Interviewer: The surface this nanobody covers is a patch of helix, strand and loop on a leucine-rich repeat domain-containing protein from Enterococcus.

The target sequence, possibly a single domain, is: MNTELENILTSEIDPLVSTFITRVVEPENQTAIQIKDRNLERCLKEHFGLSENEPITDKHMESLIVLDVSNQEIADLSGMEHAKNIENFRFNNNRVSDLSPLGELPNIKIIGADSNQISSLETLKDCPFT

The starting nanobody, our current lead, is: QVQLVESGGGLVQAGGSLRLSCAVSGRTLGINLVGWFRQAPGKEREFVAGIYWISGRPYVADSAKGRFTISRDNAKNSVYLQMDSLKPEDTALYYCAAILNSGLIPRDTAENYDYWGQGTQVTVSS

Computed backbone of the complex, before any changes:
């Protein structure tokens, strides 16, 4: 553990500093991110070959170009905003209603969102669809 | 485009060792796993071992456990298959292959791999 980084720790910025310390302890500069939906988290960990107690990091999410998590009972896409390079994202036959995590993703070209609970595509109006 | 170039094959006596290398180049962002397959004459390609590109976690076929070790050199974008205690039945053409981010698919199935090298021959004499 880097002592100088620990001295930067303050009680006012606990979540951000905790993330930074976790990243410094890991083999490469990586920031742990939170995936709120249990099923999405499981799918991503399986995709990356991670154990249950290994964190998903920004480096993992940035590596995603194509991802298919269809038929996985996912309800919440929170955390996908970190998949900044993703081009093809399929989540058919899930329970998603809120697409806001996808709204700022710059490289989205294909979205598979059939058989979900989506009532509006306004969040994705500037993205190509399939 | 991902390019895969194998090296390190050759002739070795039974009980010997070889280290195969796979140099990975091109657009490596999006690679999920890099794996080794082998194909003996008249047989289907058989999965040997793979390594998750980002996590570095190995995934080794039962037939290779205890004798073969897979590793990655992050600085060189290379994957290595260390083969120890070689047997004549390990004689095959060894291929390096890569899966891109394609979801929850079997990683030991050749049809799911997106890019393939040209192969390197391993021959084990008795």
């Amino acid at each position: 553990m880097n002592t100088e980084l620990e001295n930067i720790l303050t009680s006012e910025i606990d979540p951000l500093v905790s993330t930074f310390i976790t990243r410094v302890v890991e083999p490469e500069n990586q920031t742990a991110i939170q995936i709120k939906d249990r099923n999405l988290e499981r799918c991503l960990k399986e995709h990356f070959g991670l154990s249950e107690n290994e964190p998903i990091t920004d480096k993992h999410m940035e590596s995603l170009i194509v991802l298919d998590v269809s038929n996985q009972e996912i309800a919440d896409l929170s955390g996908m905003e970190h998949a900044k390079n993703i081009e093809n994202f399929r989540f058919n036959n899930n329970r998603v209603s809120d697409l806001s995590p996808l709204g700022e993703l710059p490289n989205i070209k294909i979205i598979g969102a059939d058989s979900n609970q989506i009532s509006s595509l306004e969040t994705l109006k500037d993205c190509p669809f399939t | 485009q991902v390019q895969l170039v194998e090296s390190g094959g050759g002739l070795v006596q039974a009980g010997g060792s070889l280290r195969l290398s796979c140099a990975v180049s091109g657009r490596t962002l999006g690679i999920n796993l890099v794996g080794w397959f082998r194909q003996a004459p008249g047989k289907e390609r058989e999965f040997v071992a793979g390594i998750y590109w980002i996590s570095g976690r190995p995934y080794v076929a039962d037939s290779a456990k205890g004798r073969f070790t897979i590793s990655r050199d992050n600085a060189k974008n290379s994957v290595y298959l260390q083969m120890d205690s070689l047997k004549p039945e390990d004689t095959a053409l060894y291929y390096c292959a890569a899966i891109l981010n394609s979801g929850l698919i079997p990683r030991d199935t050749a049809e799911n791999y997106d890019y393939w090298g040209q192969g390197t021959q391993v021959t084990v004499s008795s």

How should we read the results?

Designer: All structures and binding effects here are computed, and would need experiments to confirm them. Numbering runs sequentially along each chain, with no antibody scheme. Mutations are always in the binder.

Interviewer: The first design is p.Asn101His/p.Gly103Pro/p.Leu104Ile, in CDR3. Asn101 hydrogen-bonds to the target's His47 and Ser63 backbone, Gly103 grazes His47 and Asp68, and Leu104 rests on Cys43, Glu46 and Gln72. What happens?

Designer: Predicted affinity falls. No reliable pose emerges, and the three mutations' effects cannot be separated.

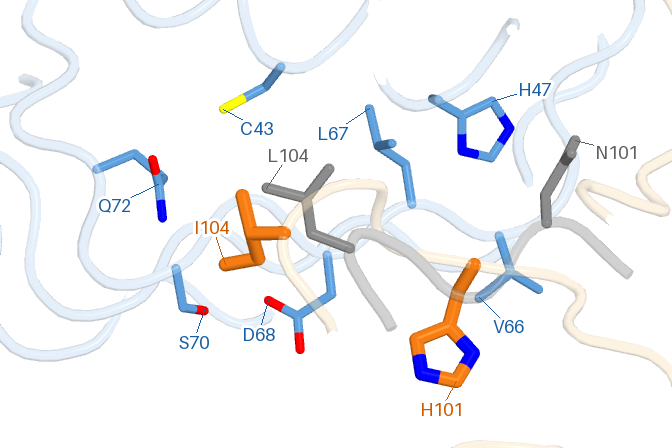
The p.Asn101His/p.Leu104Ile mutations near target Cys43, His47 and Asp68, with old side chains gray, new ones orange and target residues blue. Dashes in these pictures mark polar contacts in a single prediction; the text counts only contacts that most of the models share.

Interviewer: What about p.Leu104Met alone, replacing the leucine against the target's Cys43, Glu46 and Gln72?

Designer: Predicted affinity is essentially unchanged, so the current lead stays. Methionine only brushes target Glu46, Asp68 and Gln72, and binder Asn101 loses its bond to Ser63. The contacts don't explain why this costs so little.

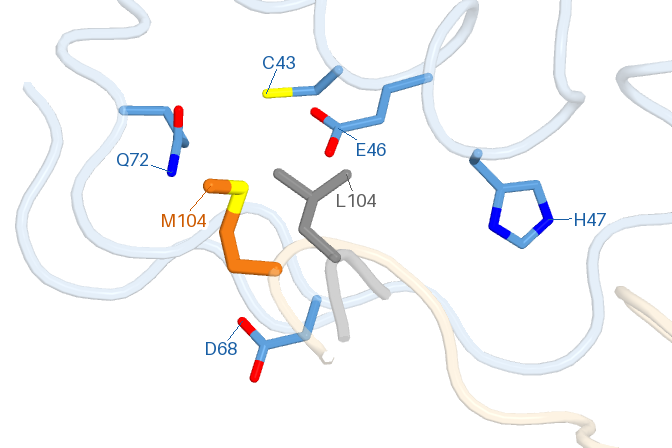
The p.Leu104Met mutation beside target Cys43, Glu46 and Gln72.

Interviewer: In CDR2, Ile54 lies against the target's His60 and Ser63. How does p.Ile54Leu fare?

Designer: The predicted effect is neutral, and it isn't kept. Leucine retains only His60, but its similar size and hydrophobicity probably make it an adequate substitute.

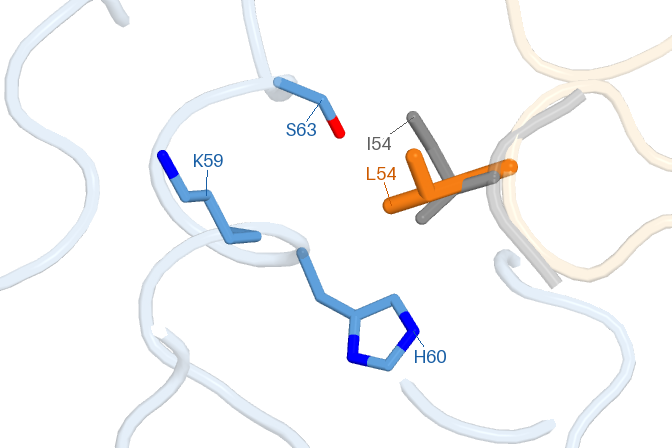
The p.Ile54Leu mutation beside target His60 and Ser63.

Interviewer: Take p.Gly30Ser/p.Tyr52Phe/p.Arg107Tyr. Gly30 in CDR1 makes a backbone-to-backbone hydrogen bond with the target's Ser63, Tyr52 in CDR2 covers Phe48 and Gly49, and Arg107 in CDR3 bonds to the His47 backbone.

Designer: That is a large predicted loss. The binder has no dependable placement, and this design alone cannot say which mutation is responsible.

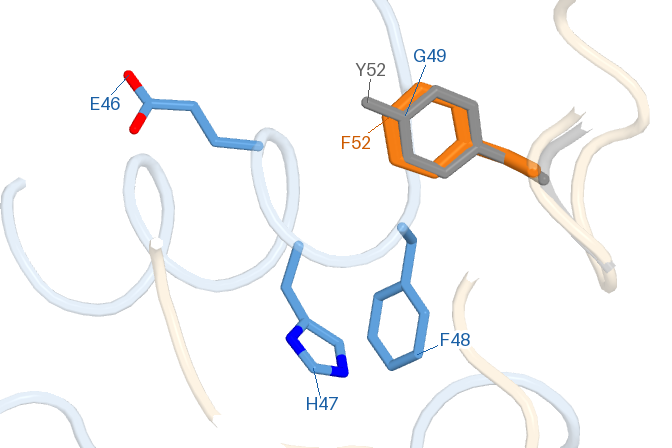
The p.Tyr52Phe mutation near target His47, Phe48 and Gly49.

Interviewer: And p.Gly30Ser by itself, at that backbone contact with target Ser63?

Designer: Predicted affinity falls sharply, again without a trustworthy pose, so this mutation could account for the previous result. Glycine may allow a close approach or a backbone conformation that serine cannot manage.

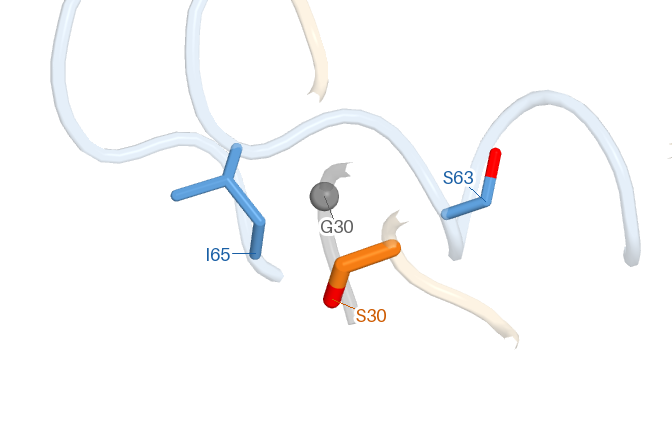
The p.Gly30Ser mutation near target Ser63 and Ile65.

Interviewer: Asn32 in CDR1 touches the target's His47, hydrogen-bonding to both its side chain and its backbone. What does p.Asn32Thr do?

Designer: It is predicted to destabilize the complex. Threonine keeps the packing and side-chain bond but loses the backbone bond, and binder Arg27 loses its salt bridge to target Glu87. The branched side chain may nudge CDR1 out of position.

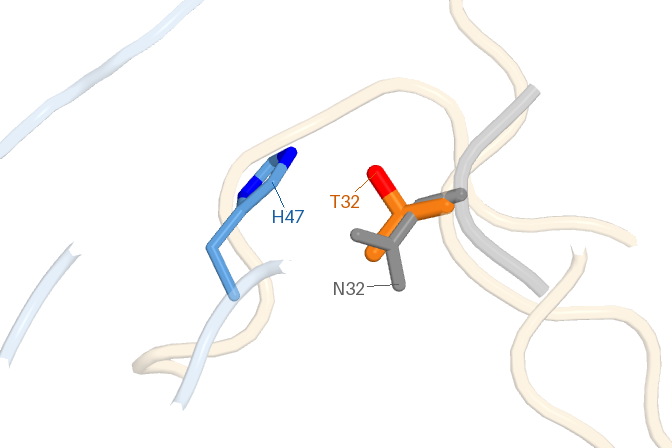
The p.Asn32Thr mutation beside target His47.

Interviewer: Now p.Leu29Lys/p.Asn32Leu/p.Leu104Ala. Leu29 in CDR1 sits on the target's Ser63, Ile65 and Asn85, Asn32 bonds to His47, and Leu104 meets Cys43, Glu46 and Gln72.

Designer: Predicted affinity is far lower, and the pose is uncertain. Adding a charge, removing a polar group and shrinking a hydrophobic side chain could each contribute.

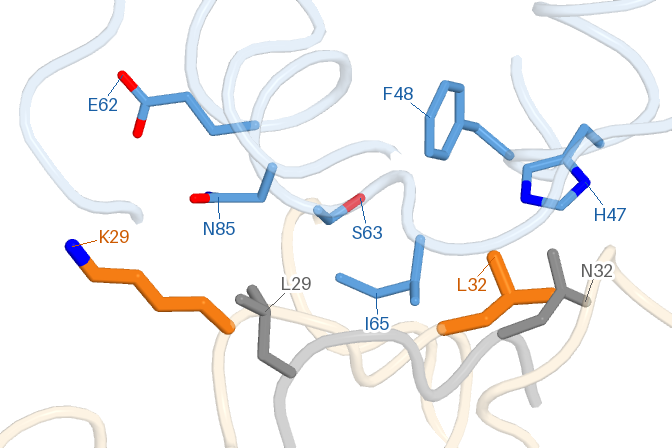
The p.Leu29Lys/p.Asn32Leu mutations near target His47, Ser63, Ile65 and Asn85.

Interviewer: How about p.Gly30Ser/p.Arg57Lys/p.Leu104Val? Gly30 pairs with the target's Ser63 and Leu104 lies by Cys43, while Arg57 in CDR2 forms a salt bridge with Glu54 and bonds to the Gly49 backbone.

Designer: The predicted effect is strongly negative, with no convincing pose. Serine at position 30 does that unaided, so we learn little about the lysine or valine.

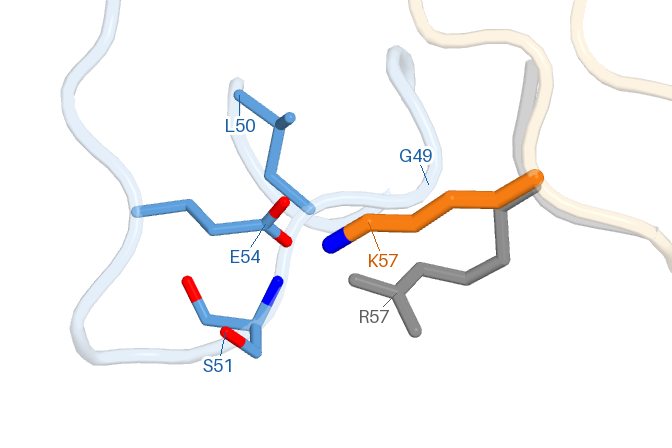
The p.Arg57Lys mutation, laid onto the current lead's pose, near target Gly49 and Glu54.

Interviewer: Then p.Leu29Pro, at the leucine touching the target's Ser63, Ile65 and Asn85?

Designer: Predicted affinity falls. Proline just grazes Ile65, and binder Asn101 loses its bond to Ser63. The short, rigid ring probably cannot cover the surface that leucine reaches.

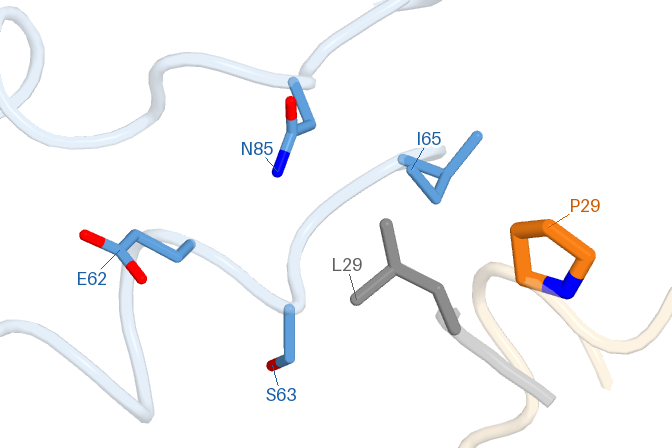
The p.Leu29Pro mutation near target Ser63, Ile65 and Asn85.

Interviewer: Besides bonding to the target's His47 and Ser63, Asn101 nestles against Leu64 and Val66. What comes of p.Asn101Met?

Designer: A predicted loss. Methionine makes neither hydrogen bond and only skims Val66 and Asp68, although binder Ser102 gains contact with target Leu67. A compact polar side chain seems to suit this spot better.

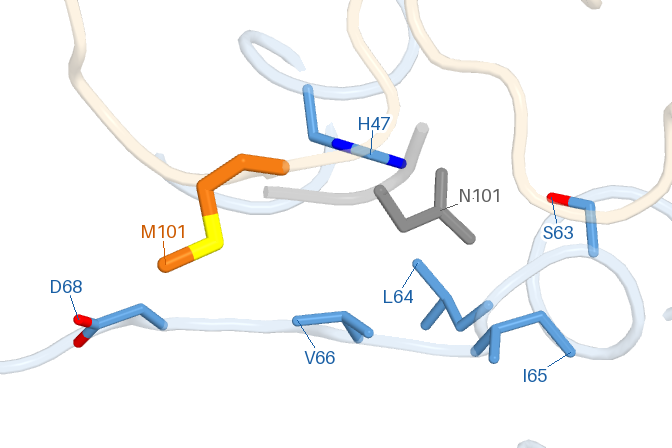
The p.Asn101Met mutation near target His47, Ser63, Val66 and Asp68.

Interviewer: Ser55 in CDR2 hydrogen-bonds to the backbone of the target's Phe48. What about p.Ser55Arg?

Designer: Predicted affinity is lower. The pose is too uncertain to read contacts from, but a long, positive side chain may fit poorly so close to the target's backbone.

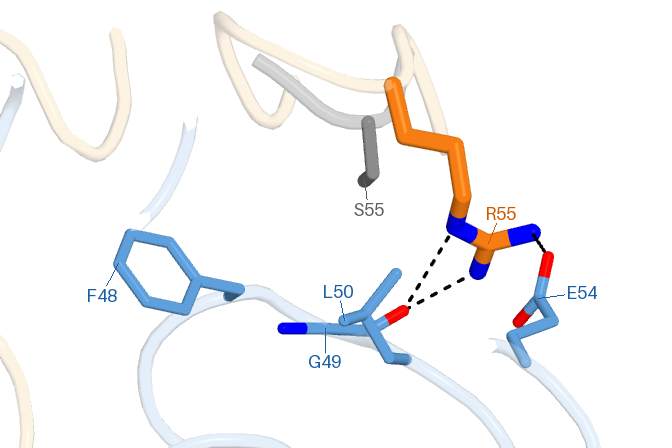
The p.Ser55Arg mutation near target Phe48, Gly49 and Glu54.

Interviewer: Consider p.Arg57Gly/p.Arg107Tyr. Arg57 engages the target's Gly49 and Glu54, and Arg107 the His47 backbone.

Designer: Together they are predicted to destabilize the complex severely, leaving no reliable pose. Removing two positive charges beside an acidic target is a plausible cause, though neither mutation is isolated.

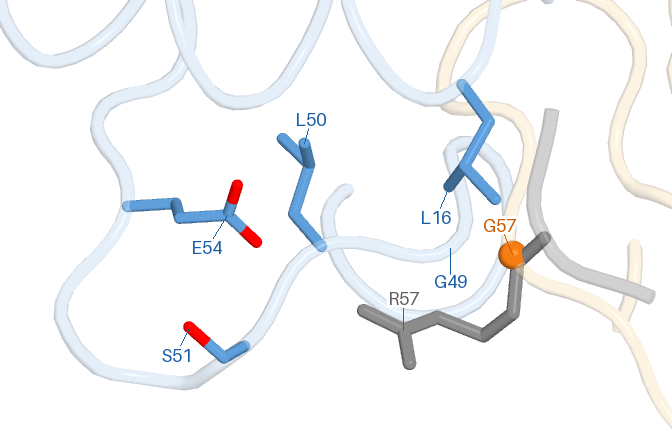
The p.Arg57Gly mutation near target Gly49 and Glu54.

Interviewer: Next is p.Asn32Gly/p.Ile54Leu/p.Gly103Ser. Asn32 bonds twice to the target's His47, Ile54 touches His60 and Ser63, and Gly103 lightly contacts His47 and Asp68.

Designer: Predicted affinity rises, and this becomes the current lead. Gly32 hardly reaches His47, but binder Ser102 now bonds to its side chain and backbone, and Tyr52 packs against it. Ser103 also rests on His47 and bonds to the target's Cys43 backbone. Leu54 keeps His60, while binder Asn101 gives up Ser63, Leu64 and Val66.

CDR3 appears to take over the hold on His47, perhaps using room freed at position 32. Leu54 was neutral alone, but the credit belongs to the combination.

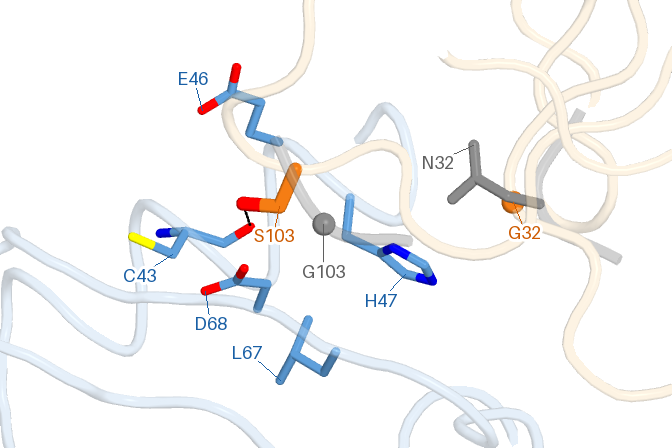
The p.Asn32Gly/p.Gly103Ser mutations near target Cys43, Glu46 and His47.

Interviewer: On that background, take p.Tyr52Phe/p.Ser55Asp. Tyr52 covers the target's His47, Phe48 and Gly49, and Ser55 bonds to the Phe48 backbone.

Designer: The predicted effect is positive, making this the current lead. Phe52 keeps the same packing, so the hydroxyl seems dispensable, and Asp55 hydrogen-bonds to target His60 in place of Phe48. Binder Arg107 gains a bond to the target's Glu46 backbone, while Arg57 loses its bond to Gly49. A carboxylate is a good partner for histidine, but the two mutations' shares are unknown.

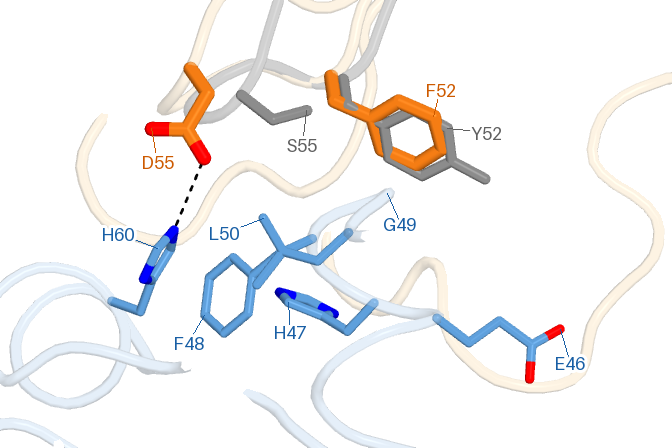
The p.Tyr52Phe/p.Ser55Asp mutations near target His47, Phe48, Gly49 and His60.

Interviewer: What of p.Gly30Ser/p.Ser103Gly/p.Arg107Pro? Gly30 pairs with the target's Ser63, Ser103 contacts Cys43 and His47, and Arg107 holds Glu46 through a salt bridge and a bond to its backbone.

Designer: Predicted affinity falls steeply, with no credible pose. Two polar side chains leave the interface, but serine at position 30 might explain the result by itself.

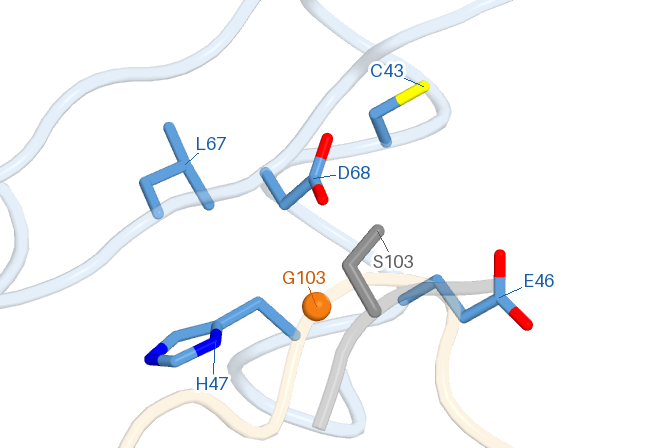
The p.Ser103Gly mutation, laid onto the current lead's pose, near target Cys43 and His47.

Interviewer: In the current lead, Leu104 touches the target's Cys43, Val69 and Gln72, and its backbone bonds to Glu46. What does p.Leu104Met do here?

Designer: It gives a predicted gain and is carried forward. Methionine settles against Cys43, Glu46 and Gln72, without the Val69 contact or the backbone bond, so the contacts alone don't explain it. Its flexible chain may suit the rearranged CDR3. The same mutation was neutral earlier, so its value depends on the background.

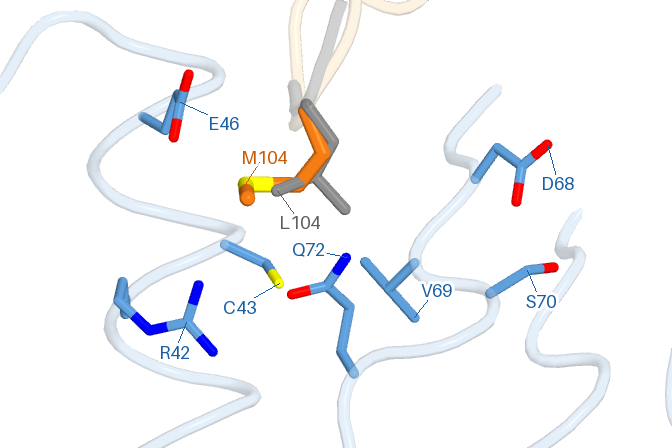
The p.Leu104Met mutation near target Cys43, Glu46, Val69 and Gln72.

Interviewer: And p.Leu29Asp/p.Leu100Phe? Leu29 lies on the target's Ser63, Ile65 and Asn85, and Leu100 in CDR3 on Val66.

Designer: Predicted affinity is much lower. Phe100 reaches both Ile65 and Val66, but Asp29 retains only a faint contact with Ser63. Losing leucine's hydrophobic cover is the likelier cause, in keeping with the proline result, though phenylalanine may contribute.

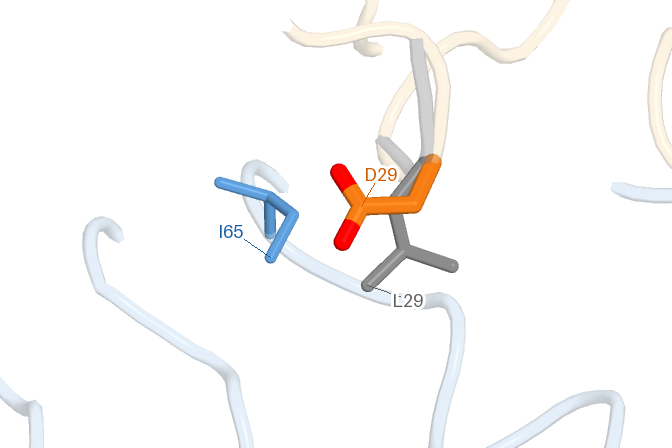
The p.Leu29Asp mutation near target Ile65, with the earlier binder laid onto the new pose.

Interviewer: Which design is best overall?

Designer: The one carrying p.Asn32Gly/p.Tyr52Phe/p.Ile54Leu/p.Ser55Asp/p.Gly103Ser/p.Leu104Met. Its predicted affinity is far higher than the starting nanobody's, and its interface is modelled with confidence.

Its sequence is: QVQLVESGGGLVQAGGSLRLSCAVSGRTLGIGLVGWFRQAPGKEREFVAGIFWLDGRPYVADSAKGRFTISRDNAKNSVYLQMDSLKPEDTALYYCAAILNSSMIPRDTAENYDYWGQGTQVTVSS

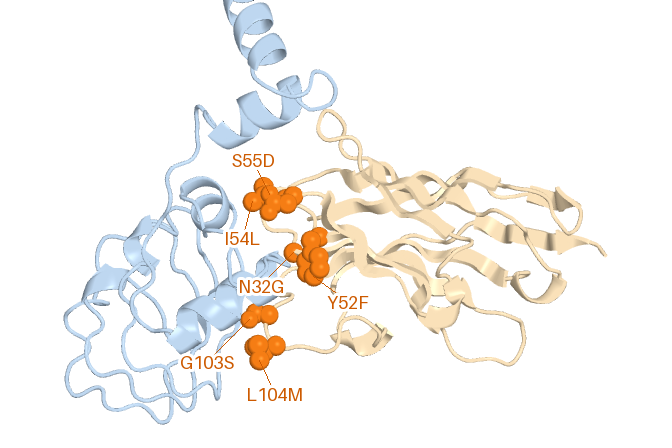
The whole final complex, with the target pale blue, the binder pale orange and side chains that differ from the start as orange spheres.

Interviewer: So what does this target want from a binder?

Designer: The predictions favor surrounding the target's His47 with small hydrogen-bonding residues, binder Ser102 and Ser103, and an aromatic ring at 52, alongside glycine at 32. They favor hydrophobic side chains around that center: Leu29 on target Ile65, Leu54 on Phe48 and His60, Leu100 on Val66, and Met104 by Cys43 and Gln72.

Binder Asp55 partners target His60, and Asn101 ends up bonding to the Asp68 backbone. Binder Arg27, Arg57 and Arg107 form salt bridges with target Glu87, Glu54 and Glu46, respectively.

The predictions argue most clearly against serine in place of Gly30. They also disfavor proline at 29, threonine at 32, arginine at 55 and methionine at 101. Charges at 29 and removal of Arg57 or Arg107 look risky too, though that evidence comes only from combined mutations.